The target is endoribonuclease YbeY from Bacillus anthracis.

Target sequence: MSLLIDFIDETEEVKEEYVNLIREILGKAAQMEKIEDGAELSVTFVDNERIREINRDYRDKDQPTDVISFAMEEMGEGEMEIVGVEMPRMLGDLIISIPRAKEQAEEYGHSFDRELGFLALHGFLHLLGYDHMTEEDEKEMFGRQKEILEAFGLGR

Starting binder: MEVEVDITAIDKKTGEIIYETFTFDVDDEKSRDDFRKGGYKAPYKKYRGIAKLLFYLWRKYRRER

Folding the sequences together gives this model.
Amino acid sequence: MSLLIDFIDETEEVKEEYVNLIREILGKAAQMEKIEDGAELSVTFVDNERIREINRDYRDKDQPTDVISFAMEEMGEGEMEIVGVEMPRMLGDLIISIPRAKEQAEEYGHSFDRELGFLALHGFLHLLGYDHMTEEDEKEMFGRQKEILEAFGLGR
Amino acid sequence: MEVEVDITAIDKKTGEIIYETFTFDVDDEKSRDDFRKGGYKAPYKKYRGIAKLLFYLWRKYRRER
Repeated sequence: MSLLIDFIDETEEVKEEYVNLIREILGKAAQMEKIEDGAELSVTFVDNERIREINRDYRDKDQPTDVISFAMEEMGEGEMEIVGVEMPRMLGDLIISIPRAKEQAEEYGHSFDRELGFLALHGFLHLLGYDHMTEEDEKEMFGRQKEILEAFGLGR
Repeated sequence: MEVEVDITAIDKKTGEIIYETFTFDVDDEKSRDDFRKGGYKAPYKKYRGIAKLLFYLWRKYRRER
């Protein structure tokens, strides 16, 4: 069971061990959510200025944030079919602020790898359609996140 | 690396056909950002699939770089 993740590190400071941790966490999440083999997403690591710019341009919020998720829509009503191409399932794109993750790790008393893993997993579940619209949805999503992080020793 | 893609897209309900050529450079992060944005905020739903494909191709050819 494989999830293809394109990592782009605009900060040039994310160590390979953290990239590998995220890959394993999201691979486990994909398995638990029964995502078919060959699904793809991208993860981009940025600084606060860059994520604020993206947040402003896409979401009209002129402020830094920790993670942004861009879910790719499945082909819906009114979308044109592209002929002659086989495409994998495209889950979307995650944008994660490394400085904000470091700040939050300190604020919450977590290790950096725990905080980074949480942000990646949280963003991933949003790509899959988990939503904070109801208390029940929030509890389900949080329970999933906790379960996965505990499997990697990151349950503190 | 510059990539040129000729795309044919069909609206199955109306029979409308779009034939368009797109060019991008895998070393140009603006193209990545534009295609990602088009898959999310495109002004017309019919172009979201094209943007999704272009984003995929940008990432695919970047892996080959």

All structures and binding outcomes here are computed predictions, and none comes from an experiment.

## Step 1: K12I

Binder K12 sits in a loop and has no assignable contacts, since the starting design has no reliable placement on the target. Would K12I make the binder hold on more firmly?

No, it is predicted to hold about as firmly as before. Trading a charge for a hydrophobic side chain leaves the placement unresolved, and the starting sequence remains the working design.

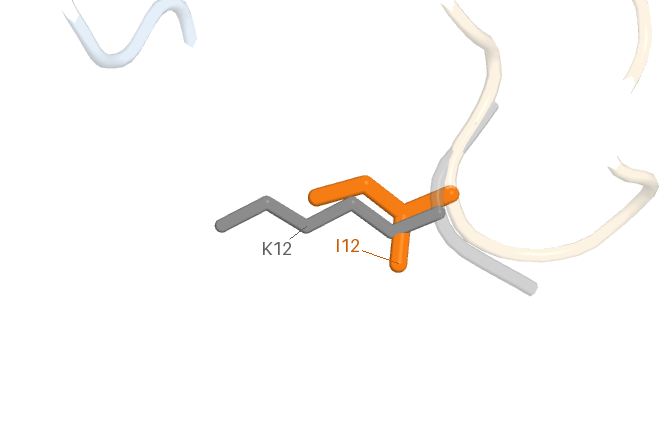
K12I, with the old binder overlaid on the new pose, old side chain gray and new orange; target residues, blue in close-ups, are too distant to draw. Each close-up shows one of several predicted models, with close polar atoms joined by dashes; the description keeps to bonds found in a majority of the models.

## Step 2: R32Y, F55V and R59D

Binder R32 lies in helix 1, and F55 and R59 in helix 2, all without known partners. What would you anticipate from R32Y, F55V and R59D together?

A decline in predicted binding, so the edits are dropped. The variant loses two positive charges and a helix 2 ring, but without a dependable pose, contacts cannot explain the result.

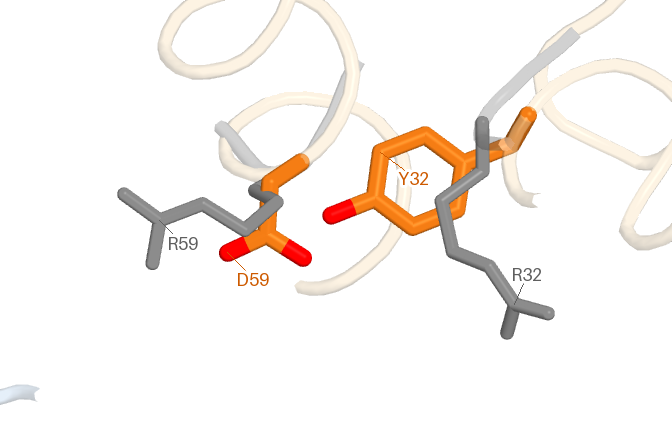
R59D and R32Y, with the old binder overlaid on the new pose and no target residue near enough to draw.

## Step 3: G49I

Binder G49, in helix 2, has no side chain and no established contact. Does G49I hurt or help binding?

It helps slightly in the prediction and enters the working design. The binder now has a defined pose, with I49 against target M80 and I82. Isoleucine probably supplies a hydrophobic surface for this strand, and may also steady the helix better than flexible glycine.

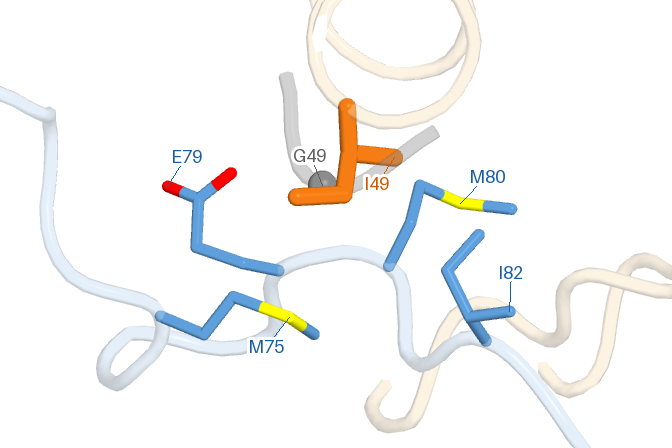
G49I with target M75, E79, M80 and I82.

## Step 4: K13E

Binder loop residue K13 only grazes target E77. Can you tell whether K13E improves or worsens binding?

Neither; the prediction looks neutral, and K13 stays. E13 just brushes target G78. Even a charge reversal seems to matter little here, probably because the position is peripheral.

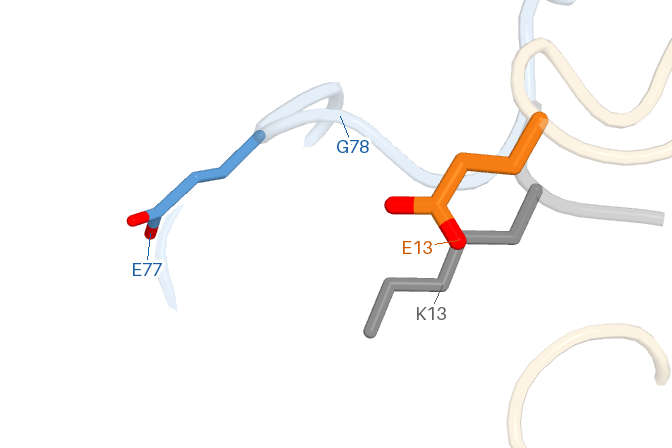
K13E with target E77 and G78.

## Step 5: I10R and K12N

I10, in binder strand 1, makes a backbone hydrogen bond with target E81 and rests on V83. Binder K12 pairs its backbone with target E79 and lies against E81. Is a variant with I10R and K12N worth pursuing?

No, it is predicted to bind worse and is set aside. The binder loses its reliable placement. Charged arginine may suit target V83 poorly and unsettle the strand pairing, though either edit could be responsible.

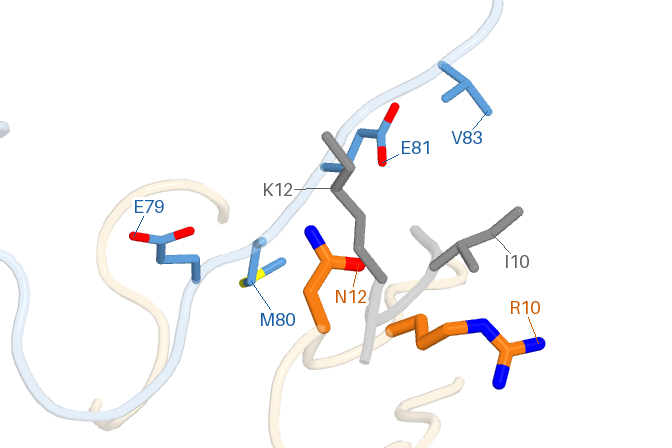
K12N and I10R with target E79, M80, E81 and V83.

## Step 6: E29K, S31D and L53Y

Binder E29 and S31, in helix 1, make no consistent target contact, while L53, in helix 2, touches target I82 and M87. Do E29K, S31D and L53Y leave the target bound more firmly than the working design does?

Yes, the modelled hold is firmer, and all three carry forward. Y53 keeps both contacts and adds target V85, while binder K29 and D31 have no lasting partners. Binder K12 gains a salt bridge to target E81 but loses its backbone bond to E79. The larger ring plausibly covers more of the hydrophobic patch, although its effect is not isolated.

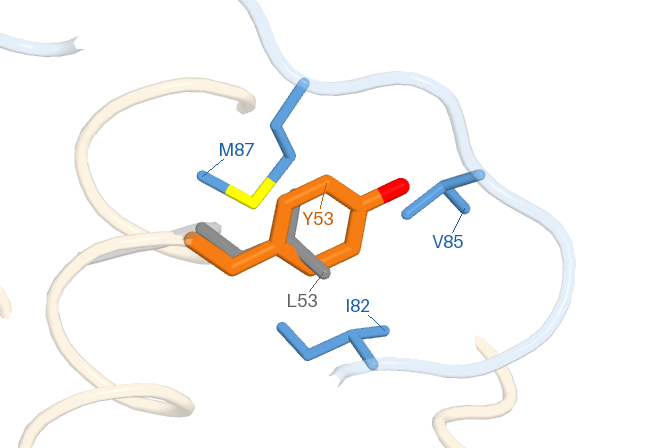
L53Y with target I82, V85 and M87.

## Step 7: D33V and K41V

Binder D33, in helix 1, forms a salt bridge with target R50, near the like-charged target E10. Binder loop residue K41 bonds to the backbone of target D57, touches Y58 and pairs with D60. Would D33V and K41V give a firmer hold?

No, predicted binding is far weaker, and both are discarded. No dependable pose remains. Valine can make neither salt bridge, which suggests that one or both of these polar attachments help position the binder.

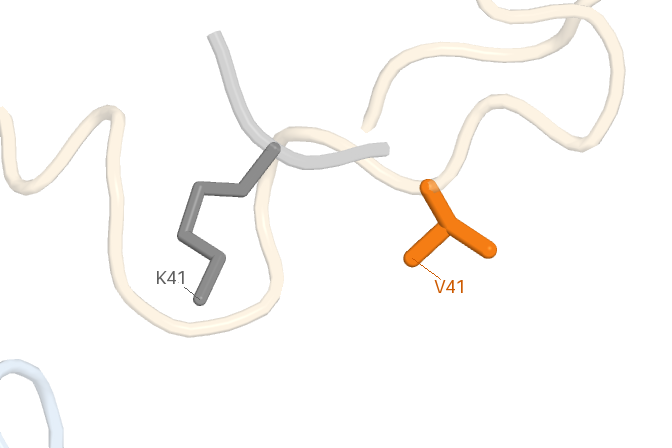
K41V, with the old binder overlaid on the new pose and no target residue within drawing range.

## Step 8: D11E and K52E

Binder D11, in strand 1, touches target M80, and binder K52, in helix 2, touches target M72. What outcome would you expect from D11E and K52E?

Essentially no change in predicted binding, so neither is kept. Both methionine contacts persist, E11 also reaches target G78, and E52 sits near the negative target D93. The carbon portions of the new side chains may serve as well as the old, with little net cost from the charges.

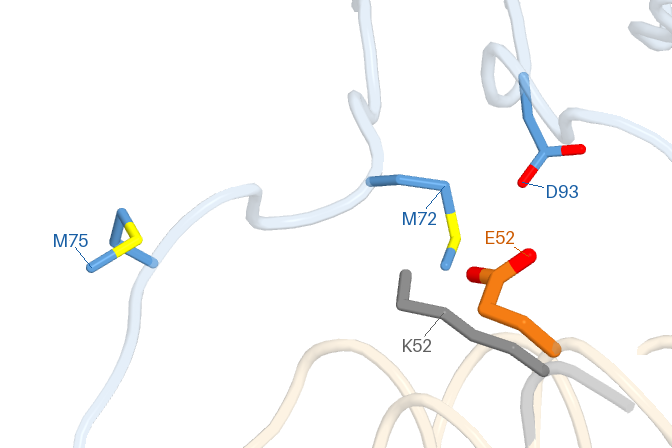
K52E with target M72, M75 and D93.

## Step 9: A9V and R32K

Binder A9, in strand 1, nestles against target M80 and I82. Binder R32 forms a salt bridge with target E10, close to the positive target R50. Do A9V and R32K hurt or help?

They help slightly, by the prediction, and join the working design. K32 keeps both charged neighbours and adds target I8, while V9 only skims target M80, E81 and I82. Binder K12 also regains its backbone bond to target E79. The added contacts may explain the gain, but neither edit can be credited alone.

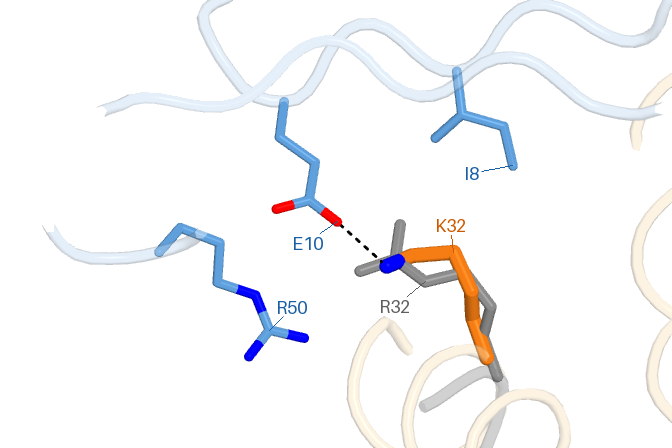
R32K with target I8, E10 and R50.

## Step 10: D33Q, R36F and K37R

In binder helix 1, D33 pairs with target R50, R36 hydrogen-bonds to target T44 and Y58 and touches I95, and K37 contacts target Y58. Do D33Q, R36F and K37R improve or worsen binding?

They probably worsen predicted binding and are left out. Q33 bonds to target T44, and F36 meets target M72 and M75. R37 pairs with target D93 and touches I54, Y58, F70 and I95, but lies near R50. The salt bridges to target R50 and E10 disappear, which may outweigh these gains.

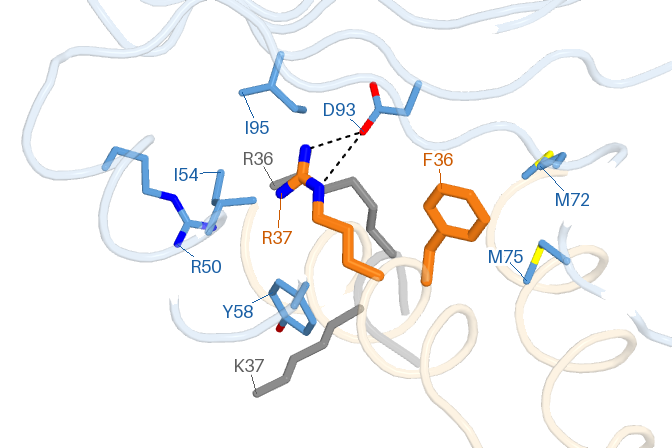
R36F and K37R with target R50, I54, Y58, M72, M75, D93 and I95.

## Step 11: I10K and I49G

Binder I10 pairs its backbone with target E81 and touches both E81 and V83. Binder I49 covers target M80 and I82. Is the variant with I10K and I49G worth pursuing?

No, its computed binding is worse, so both isoleucines stay. K10 keeps only the backbone bond, and G49 scarcely reaches target E79 and I82. Lost hydrophobic packing at either or both sites is the likely cause.

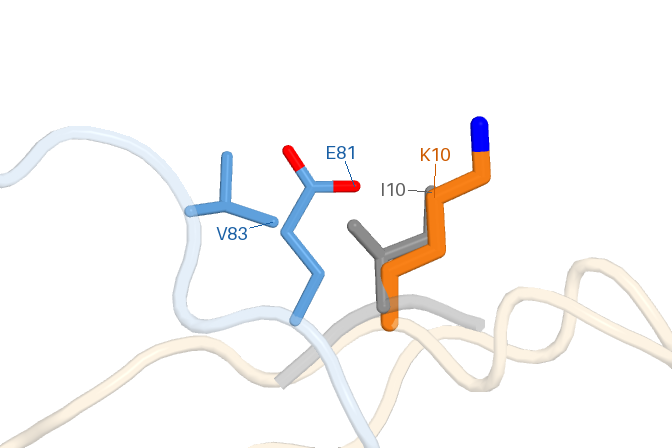
I10K with target E81 and V83.

## Step 12: E2K and I49G

Binder E2, in strand 1, has no regular partner, while I49 rests on target M80 and I82. Do E2K and I49G hold the target more firmly than the working design does?

No, less firmly in the prediction, and neither is adopted. K2 also lacks a partner, and G49 makes only glancing contact with target M75, E79 and I82. Taken with step 3, this points to the missing isoleucine.

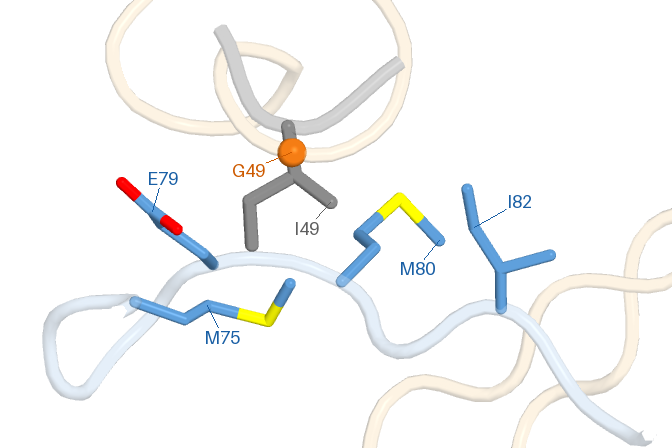
I49G with target M75, E79, M80 and I82.

## Step 13: V9A and G39V

Binder V9 lightly touches target M80, E81 and I82, and binder G39, in helix 1, has no persistent contact. Would V9A and G39V tighten the hold?

Yes, the predicted hold is firmer, and both carry forward. A9 settles against target I82, and V39 reaches target M72. Alanine may fit the paired strands more easily while valine adds hydrophobic contact, but their contributions cannot be separated.

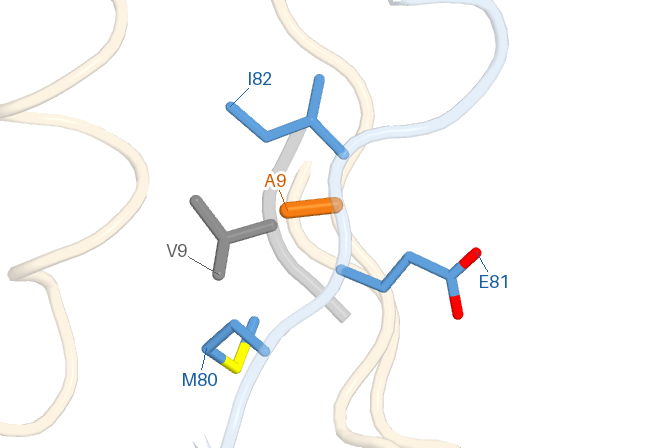
V9A with target M80, E81 and I82.

## Step 14: Y56F

Binder Y56, in helix 2, lies against target P88 and M90. What would you anticipate from Y56F?

Essentially unchanged predicted binding, so Y56 stays. F56 touches the same two residues, suggesting that the ring does the packing and the hydroxyl adds little.

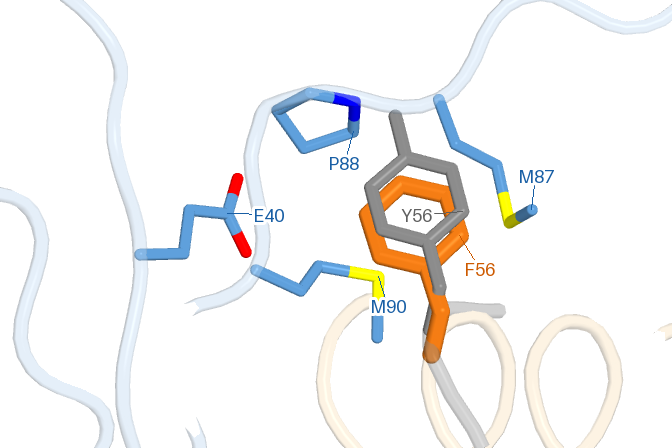
Y56F with target E40, M87, P88 and M90.

## Step 15: K32R and A42K

Binder K32 forms a salt bridge with target E10, and binder loop residue A42 has no stable contact. Do K32R and A42K hurt or help?

They help predicted binding, and both are kept. R32 retains the bridge but lies near target R50, and K42 finds no steady partner. Elsewhere, binder Y56 gains target M87, while binder R59 loses a bridge to target E40. These contacts do not clearly explain the gain.

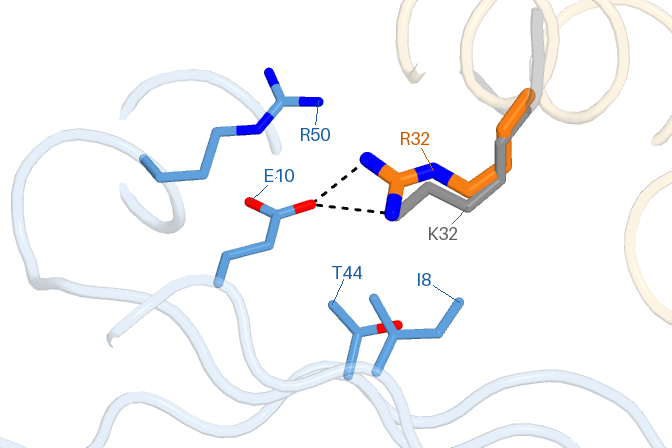
K32R with target I8, E10, T44 and R50.

## What this target wants

The working design after step 15 is the best overall. It is predicted to bind far better than the start, with moderate confidence in its interface.

Final binder: MEVEVDITAIDKKTGEIIYETFTFDVDDKKDRDDFRKGVYKKPYKKYRIIAKYLFYLWRKYRRER

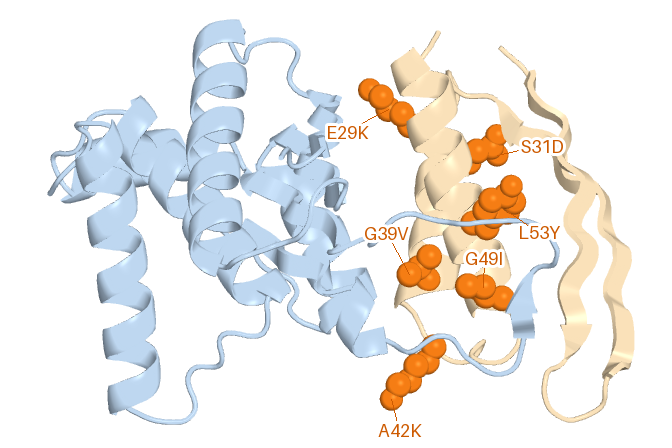
The final complex, with the target pale blue, the binder pale orange and side chains that differ from the start as orange spheres.

The predictions favor backbone pairing of binder T8, I10 and K12 with target V83, E81 and E79, backed by hydrophobic side chains. Binder I10 covers target V83, while binder I49 and Y53 cover target M80, I82, V85 and M87. Either tyrosine or phenylalanine at binder position 56 suits target P88 and M90. Binder V39 and the aromatic Y40 meet target M72, with Y40 also reaching target Y58, F70, M75 and D93, though no step varies it.

Charged contacts surround this patch in the model: a positive side chain at binder position 32 for target E10, a negative one at 33 for target R50, and binder R59 and R63 for target D6.

The predictions argue against glycine at binder position 49. They also disfavor variants that put a positive charge at 10 or replace D33 together with K41, or with R36 and K37, although that evidence comes only from combined edits.